# Nanobody side chains at the surface of an archaeal RNase H domain

How can a binder grip a surface where greasy side chains lie among acids, amides and lysines? Covering the greasy parts is favorable, but any polar group buried along with them loses its water and needs a new partner. This was the problem posed by a site spanning strands, loops and a helix of an archaeal RNase H type-1 domain-containing protein.

Target sequence: MEHTLFFNGNQKRISWLIQSNDSTEEQERDHTYKYLGKVTNEQSKYIALHVGIFWSIGRFIIKNEDTVNVMLDSKSMYKHLTEDIENSDEFIEKRTWYLKKLITQRKLNIKYHLIEPKDDLATKLL

Starting nanobody: QWQLVESGGGLVQAGGSLRLSCTASGRTFDGPYIGWYRQTAGNEREWVAFILGSGFTNYADSVKGRFTISRDNAKNTVYLQMNSLKPEDTAVYYCARLDPSESTGRWYDYWGQGTPVTVSS

This is the structural model for those sequences.
Amino acid sequence: MEHTLFFNGNQKRISWLIQSNDSTEEQERDHTYKYLGKVTNEQSKYIALHVGIFWSIGRFIIKNEDTVNVMLDSKSMYKHLTEDIENSDEFIEKRTWYLKKLITQRKLNIKYHLIEPKDDLATKLL
Amino acid sequence: QWQLVESGGGLVQAGGSLRLSCTASGRTFDGPYIGWYRQTAGNEREWVAFILGSGFTNYADSVKGRFTISRDNAKNTVYLQMNSLKPEDTAVYYCARLDPSESTGRWYDYWGQGTPVTVSS
């Protein structure tokens, strides 16, 4: 099955939207006490991506071996996730490691796409 | 109440082409996401393609390279150009709009009645 995931985050909140065929789920969350006001916008985007995929698996939306089209509004995030380079931010590297572990464990086929920020459907959910 | 209207379906031989159109009745057809979907008897609707507000497009693997989605704002219409058609493309085709900013919280405003496409071998 093929899904499309939009996501975003700021210093206060994360959001995501996952589309699967003719169904769509929209979610938003305030950052927990650990992160509220303590993360950058970019760090928050990595949290949103990880949480969005984890939540979608936990809700039985994403199943093992599914394809997920991940829509990225950040050029630096796109390069980081597609070009096998390290990010100097240790928080981002740790989140990316957990994300990649989850992808491998579930045998997900992830396709990353760079979109313009105004095309990110999850932004309005923040 | 307004709705999306699909047109351009019909009967075509394998290897042939069709162009589907999607137009909103009664208002300007806009939105950050316009998608095409298809449904065969006894199955759920399957995503085919989408176009975003800036013109970004994406396609299901089964149609990539054969189908093209496009938008003509002057005509208030979204198209699906279907080339190299196969019998497995036989379905009722639907278009839909998704805008998550609406107070109703629904990902589609309306589905049309669809336009049937039959690809004969």
């Amino acid at each position: 099955m093929e899904h499309t995931l939009f996501f975003n985050g700021n210093q206060k909140r994360i959001s995501w939207l996952i589309q699967s065929n003719d169904s769509t789920e929209e979610q938003e969350r305030d950052h927990t006490y650990k992160y509220l006001g303590k993360v950058t916008n970019e760090q928050s985007k990595y949290i949103a991506l990880h949480v969005g995929i984890f939540w979608s698996i936990g809700r039985f939306i994403i199943k093992n071996e599914d394809t997920v089209n991940v829509m990225l509004d950040s050029k630096s995030m796109y390069k980081h996730l597609t070009e096998d380079i390290e990010n100097s931010d240790e928080f981002i590297e740790k989140r990316t490691w957990y994300l990649k572990k989850l992808i491998t464990q579930r045998k997900l086929n992830i396709k990353y796409h760079l979109i313009e920020p105004k095309d990110d459907l999850a932004t309005k959910l923040l | 109440q307004w709705q999306l209207v699909e047109s351009g379906g019909g009967l075509v031989q394998a290897g042939g082409s069709l162009r589907l159109s999607c137009t909103a009745s009664g208002r300007t057809f806009d939105g950050p996401y316009i998608g095409w979907y298809r449904q065969t008897a006894g199955n759920e609707r399957e995503w085919v393609a989408f176009i975003l507000g800036s013109g970004f497009t994406n396609y299901a693997d089964s149609v990539k390279g054969r189908f093209t989605i496009s938008r003509d704002n002057a005509k208030n219409t979204v198209y699906l150009q279907m080339n190299s058609l196969k019998p497995e493309d036989t379905a009722v085709y639907y278009c839909a709009r998704l805008d998550p900013s609406e107070s109703t919280g629904r990902w589609y405003d309306y589905w049309g009645q669809g336009t049937p496409v039959t690809v004969s071998s």

All structures and outcomes here were computed from models of the interface, not measured. Each mutant was built from the best design so far, called the reference, and compared with it. Numbering runs sequentially along each chain rather than by an antibody scheme, and residues belong to the nanobody unless marked as the target's.

## CDR2 across the strands and helix

I'd call asparagine 58 to aspartate, with glycine 105 to isoleucine, a heavy loser for predicted binding. In the starting design, Asn58 hydrogen-bonded to target Asn69, while Gly105 in CDR3 only grazed target Glu26. The mutant could not be placed reliably on the target, so its contacts were unknown. A new negative charge on CDR2 or a bulky branch in CDR3 could each have been responsible.

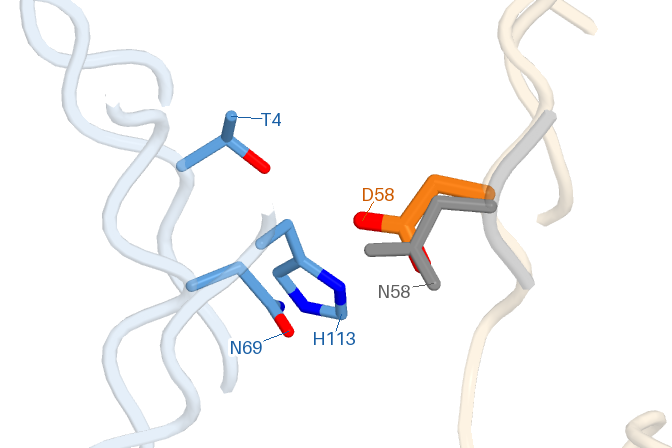
Asparagine 58 to aspartate, overlaid on the reference pose, with the old side chain gray, the new one orange, and target Thr4, Asn69 and His113 blue. Here and below, any dashes link polar atoms that lie close in one sampled model; the text goes by what most predictions agree on, which may be fewer bonds.

The mutant combining serine 54 to histidine and asparagine 58 to leucine gave a large loss in predicted affinity. Ser54 had hydrogen-bonded to target Glu116 and Asp119, and its backbone also engaged that aspartate. No dependable complex emerged. Histidine may have been too large for the serine's niche, and leucine lacked the polar group needed for the bond to target Asn69, but the two effects could not be separated.

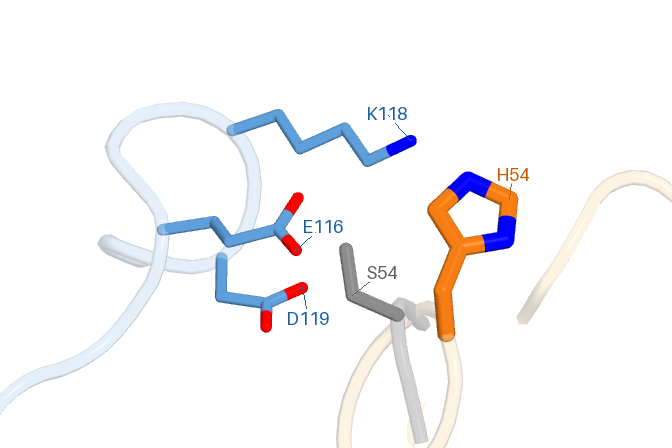
Serine 54 to histidine, overlaid on the reference pose beside target Glu116, Lys118 and Asp119.

Relative to the reference, phenylalanine 50 to proline greatly weakened the predicted association. Phe50 had rested against Thr4 and Met71 on the target's strands, and the mutant's binding mode was uncertain. Proline probably covered that patch poorly and, having no backbone NH, may also have disturbed the nanobody's own strand.

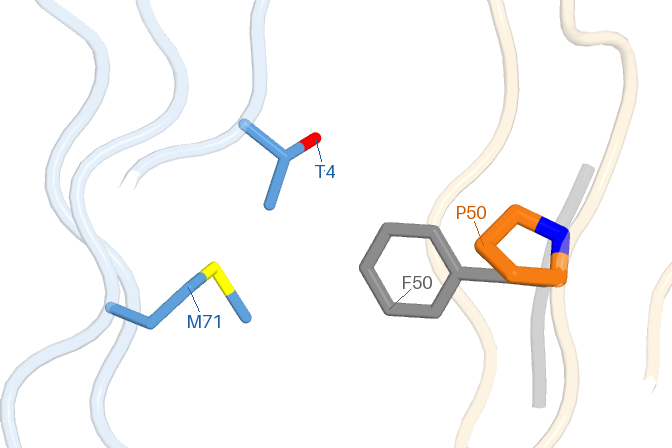
Phenylalanine 50 to proline, overlaid on the reference pose with target Thr4 and Met71.

I'd rate phenylalanine 50 to serine, with leucine 52 to tyrosine, a loser by a wide margin in modelled binding. Leu52 had extended the patch covered by Phe50, touching target Phe6 and Asp119. With no trustworthy placement to inspect, I could only infer that serine was too small and polar to replace the ring, that tyrosine crowded the leucine's space, or both.

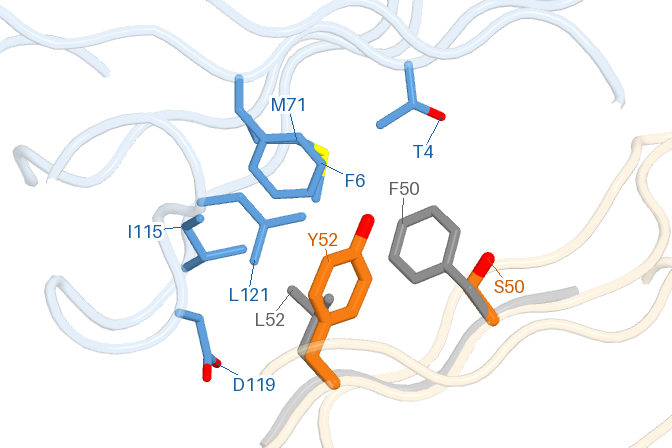
Phenylalanine 50 to serine and leucine 52 to tyrosine, overlaid on the reference pose with target Thr4, Phe6, Met71 and Asp119.

The mutant carrying phenylalanine 56 to asparagine and asparagine 58 to serine showed a steep drop in predicted affinity. Phe56 had lain across target Met71, His113 and Ile115, a surface suited to a broad nonpolar ring. The new contacts could not be established. Asparagine would have offered less nonpolar cover, and the shorter serine may have fallen short of target Asn69.

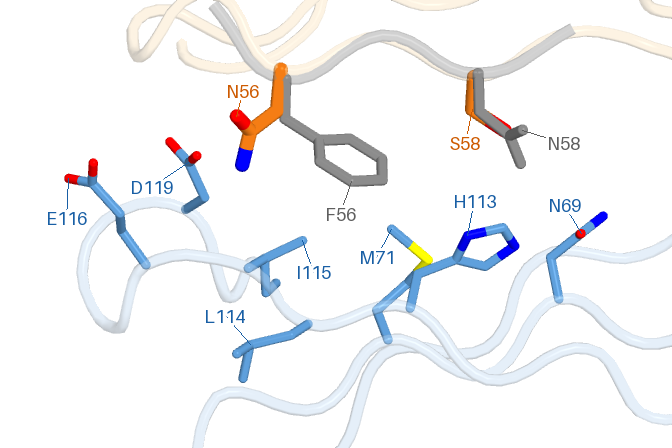
Phenylalanine 56 to asparagine and asparagine 58 to serine, overlaid on the reference pose with target Asn69, Met71, His113 and Ile115.

Compared with the reference, serine 54 to aspartate sharply weakened the computed association. It put a larger, negatively charged group where a small hydroxyl had bonded to target Glu116 and Asp119, and no convincing complex remained. Crowding, compounded by repulsion between acids, was a plausible cause. The starting design was still the reference.

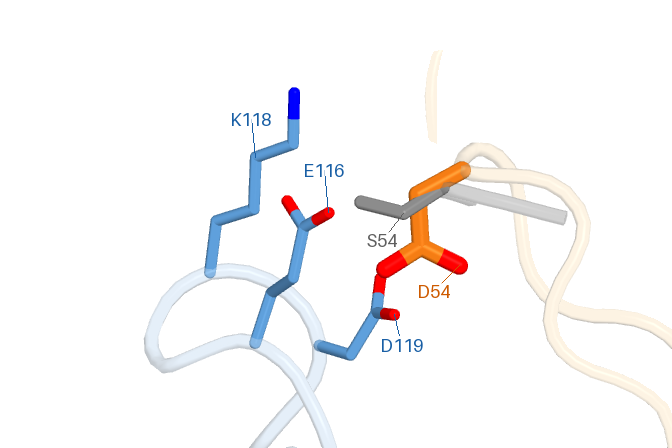
Serine 54 to aspartate, overlaid on the reference pose beside target Glu116, Lys118 and Asp119.

## CDR3 and neighboring CDR1

I'd call tryptophan 107 to arginine a winner for predicted binding. Trp107 had lain along target Gln19, Asp22, Ser23 and Thr24, whereas Arg107 only brushed that threonine. Tyr33 also stopped packing against target Gln19. These thinner contacts did not explain the gain, though a flexible cation may have suited this polar, acidic region better than a bulky indole. This mutant became the reference.

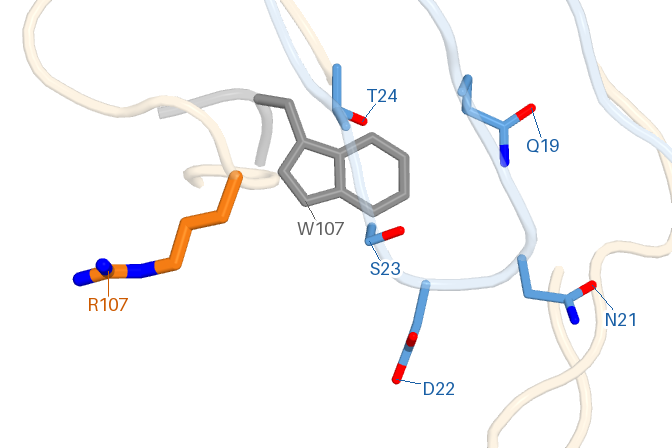
Tryptophan 107 to arginine beside target Gln19, Asp22, Ser23 and Thr24.

The serine 101 to glycine mutant came out about level in predicted affinity. Ser101 had leaned on target Lys124, while Gly101 made a backbone hydrogen bond to target Glu26. Elsewhere, Tyr37 lost its hydrogen bond to target Gln19, and Asp99 its salt bridge to target Lys124. The changes appeared to cancel, and the mutation was not kept.

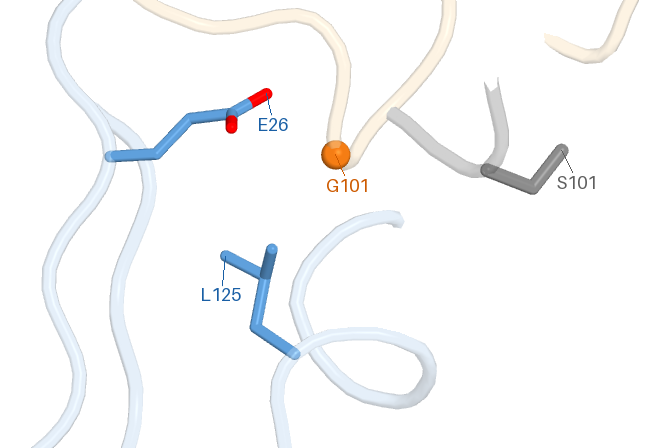
Serine 101 to glycine near target Glu26 and Leu125, with the reference overlaid on the mutant's pose.

Relative to the reference, proline 32 to tyrosine together with proline 100 to arginine greatly weakened the modelled association. Both prolines, in CDR1 and CDR3 respectively, had sat against target Leu121, and the mutant had no reliable binding mode. Replacing these compact, rigid rings may have loosened the loops or crowded the leucine, but neither mutation could be blamed alone.

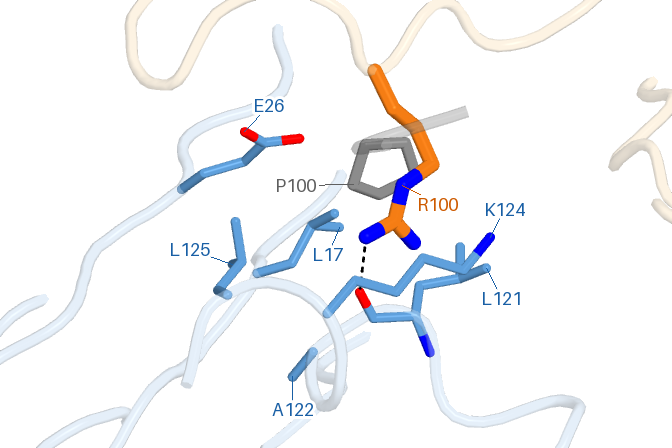
Proline 100 to arginine among target Leu17, Glu26, Leu121, Lys124 and Leu125.

I'd judge proline 100 to tyrosine, with aspartate 109 to glutamine, a winner for computed binding. Where Pro100 had touched target Leu121, Tyr100 lay against target Lys124, whose long hydrocarbon stem offered a natural partner for a ring. Asp109 had made no lasting contact, but Gln109 hydrogen-bonded to target Gln19 and Thr24.

The neighbors changed too. Arg106 and the backbone of Arg107 engaged target Glu26, while Asp99 and Ser101 released target Lys124 and Tyr33 lost its hydrogen bond to target Gln19. The gain could have come from the ring, from removing a negative charge near an acidic surface, or from the rearrangement. Both mutations were carried forward.

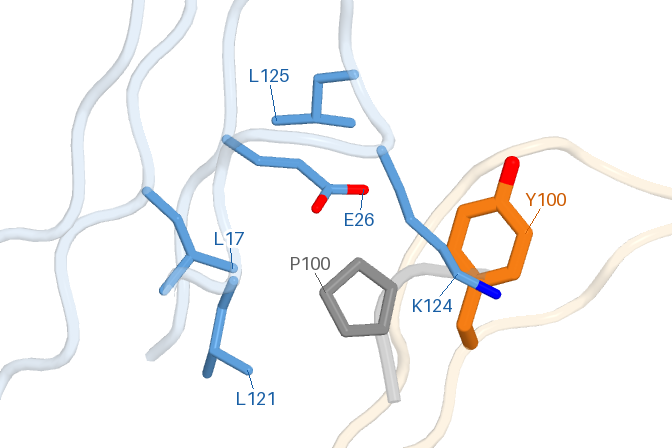
Proline 100 to tyrosine among target Leu17, Glu26, Leu121, Lys124 and Leu125.

The glutamine 109 to serine mutant brought a gain in predicted affinity. Ser109 gave up the glutamine's hydrogen bonds and had no persistent target partner. However, Tyr33 recovered its bond to target Gln19, and target Asp22 gained packing from Tyr37 and a salt bridge from Arg45. Against that, Tyr37 lost its bond to target Gln19, and Trp47 and Leu98 eased away from target Glu2 and Thr24, respectively.

The smaller side chain may have let the framework settle against the target's loop, a reminder to judge a residue by more than its own hydrogen bonds. Ser109 joined Tyr100 and Arg107 in the reference.

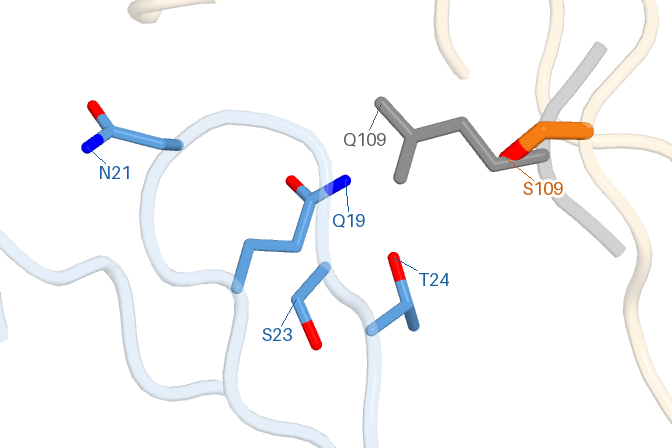
Glutamine 109 to serine beside target Gln19, Asn21, Ser23 and Thr24.

Against this reference, arginine 107 to isoleucine weakened the predicted association. By now Arg107 lay against target Glu26 and Leu121 and hydrogen-bonded to that leucine's backbone. Ile107 kept this position's backbone bond to target Glu26 and nestled among target Leu17, Leu121 and Leu125, but its side chain could not hydrogen-bond. Arg106 also lost a salt bridge to target Glu28, although Tyr37 regained its bond to target Gln19. Greasy packing apparently did not repay the lost charge and polar contacts, so arginine stayed.

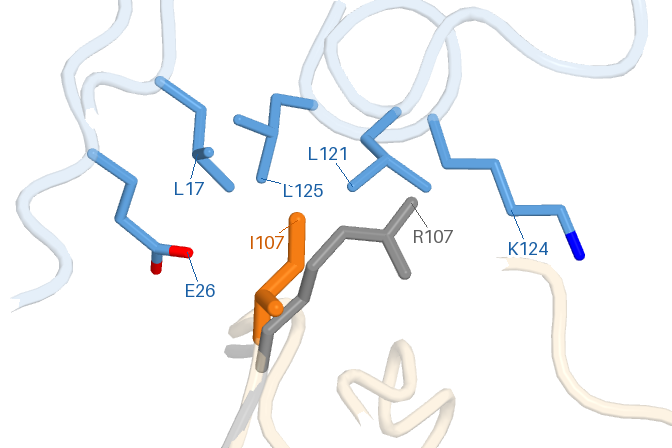
Arginine 107 to isoleucine among target Leu17, Glu26, Leu121 and Leu125.

## CDR2 at the acidic pair and the methionine patch

I'd call serine 54 to asparagine a severe loser for predicted binding. Asn54 kept the backbone bond to target Asp119 and pressed against that residue, but lost the serine's side-chain bond to it and the contact with target Glu116. Farther away, Tyr37 and Arg45 let go of target Asp22. Since even a neutral amide fared badly, size and geometry seemed to matter here, beyond any effect of charge.

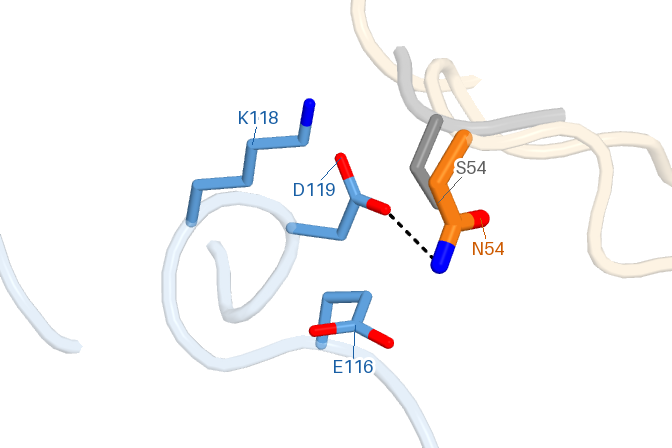
Serine 54 to asparagine beside target Glu116, Lys118 and Asp119.

The mutant with serine 54 to histidine alone showed a large loss in predicted affinity. The serine's fit against target Glu116 and Asp119 gave way to an uncertain binding mode. Histidine was therefore damaging without its earlier companion at position 58, consistent with a niche too tight for larger side chains.

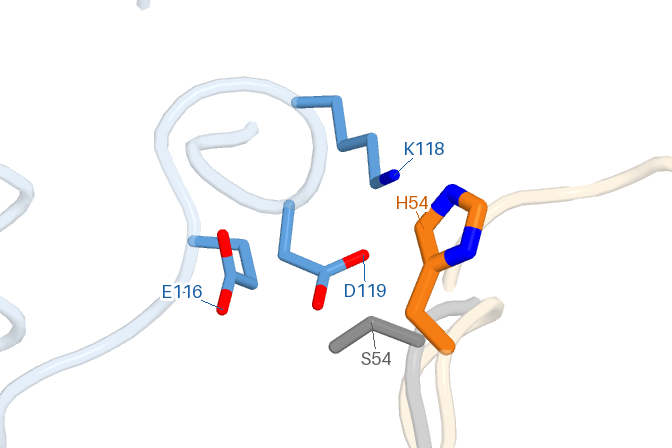
Serine 54 to histidine, overlaid on the reference pose with target Glu116, Lys118 and Asp119.

Relative to the reference, phenylalanine 50 to methionine plus phenylalanine 56 to glycine greatly weakened the computed association. Met50 still reached target Met71 but not target Thr4. Gly56 left the ring's former patch and merely skimmed target Asp119. Backbone bonds from Trp47 to target Asn21 and from Gly53 to target Asp119 disappeared, while Tyr37 traded packing against target Asp22 for a bond to target Gln19. One or both rings may thus have helped seat the surrounding polar contacts.

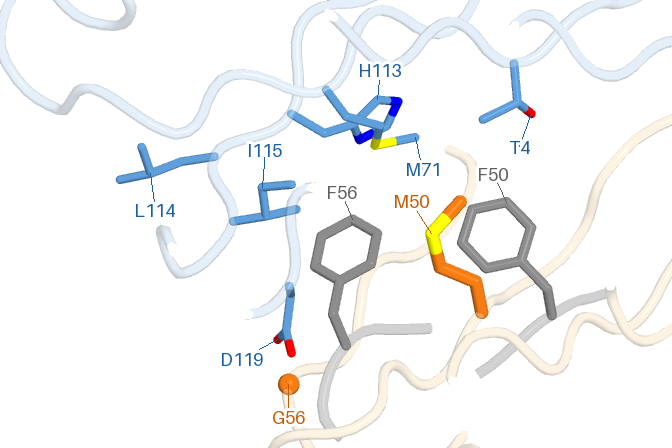
Phenylalanine 50 to methionine and phenylalanine 56 to glycine with target Thr4, Met71, His113, Ile115 and Asp119.

## The flanks of CDR2 and CDR3

I'd count tyrosine 59 to tryptophan, with leucine 98 to phenylalanine, a loser for modelled binding. Either ring at position 59 only grazed target Glu2. Leu98 had lightly touched target Gln19, Thr24 and Leu121, whereas Phe98 pressed against the glutamine. Arg107 exchanged its backbone bond to target Glu26 for a salt bridge, and Arg106 lost its hold on target Glu26 and Glu28. Phe98 may have displaced CDR3, though its effect was not isolated. Neither mutation was kept.

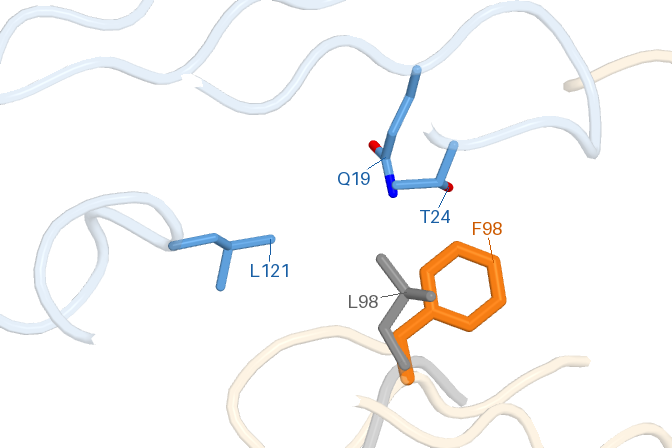
Leucine 98 to phenylalanine beside target Gln19, Thr24 and Leu121.

## The whole interface

The best design differed from the start by proline 100 to tyrosine, tryptophan 107 to arginine and aspartate 109 to serine. Its predicted binding was far better, and its interface was modelled with confidence.

Final nanobody: QWQLVESGGGLVQAGGSLRLSCTASGRTFDGPYIGWYRQTAGNEREWVAFILGSGFTNYADSVKGRFTISRDNAKNTVYLQMNSLKPEDTAVYYCARLDYSESTGRRYSYWGQGTPVTVSS

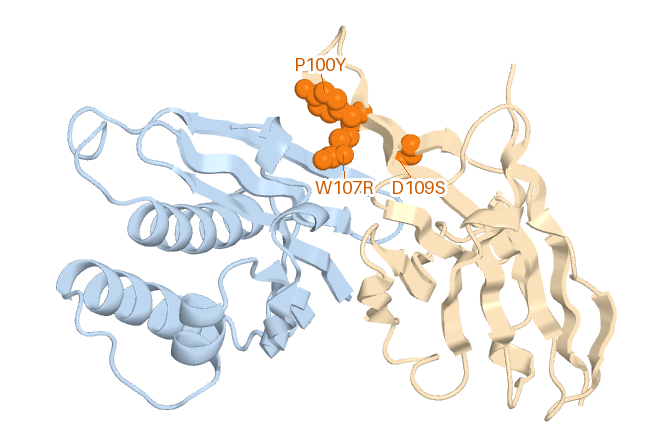
The final complex, with the target pale blue, the nanobody pale orange, and side chains that differ from the start as orange spheres.

The predictions favored a closely fitted CDR2, with aromatic rings at 50 and 56 around target Met71 and a small serine at 54 against target Asp119. Leu52 and Asn58 completed that face, although they were only changed alongside other residues. In CDR3, the models preferred arginine at 107 near target Glu26 and a small neutral residue at 109, with Tyr100 against target Lys124 and Arg106 paired with target Glu28. Pro32 and Tyr33 covered target Leu121, while framework Tyr37, Arg45, Trp47 and Trp111 held the target's loop at Asn21 and Asp22.

The predictions argued against larger or acidic side chains at 54, stripping the CDR2 rings, and hydrophobic residues at 107. Added local contacts were no guarantee of better predicted binding when polar contacts elsewhere were lost in exchange.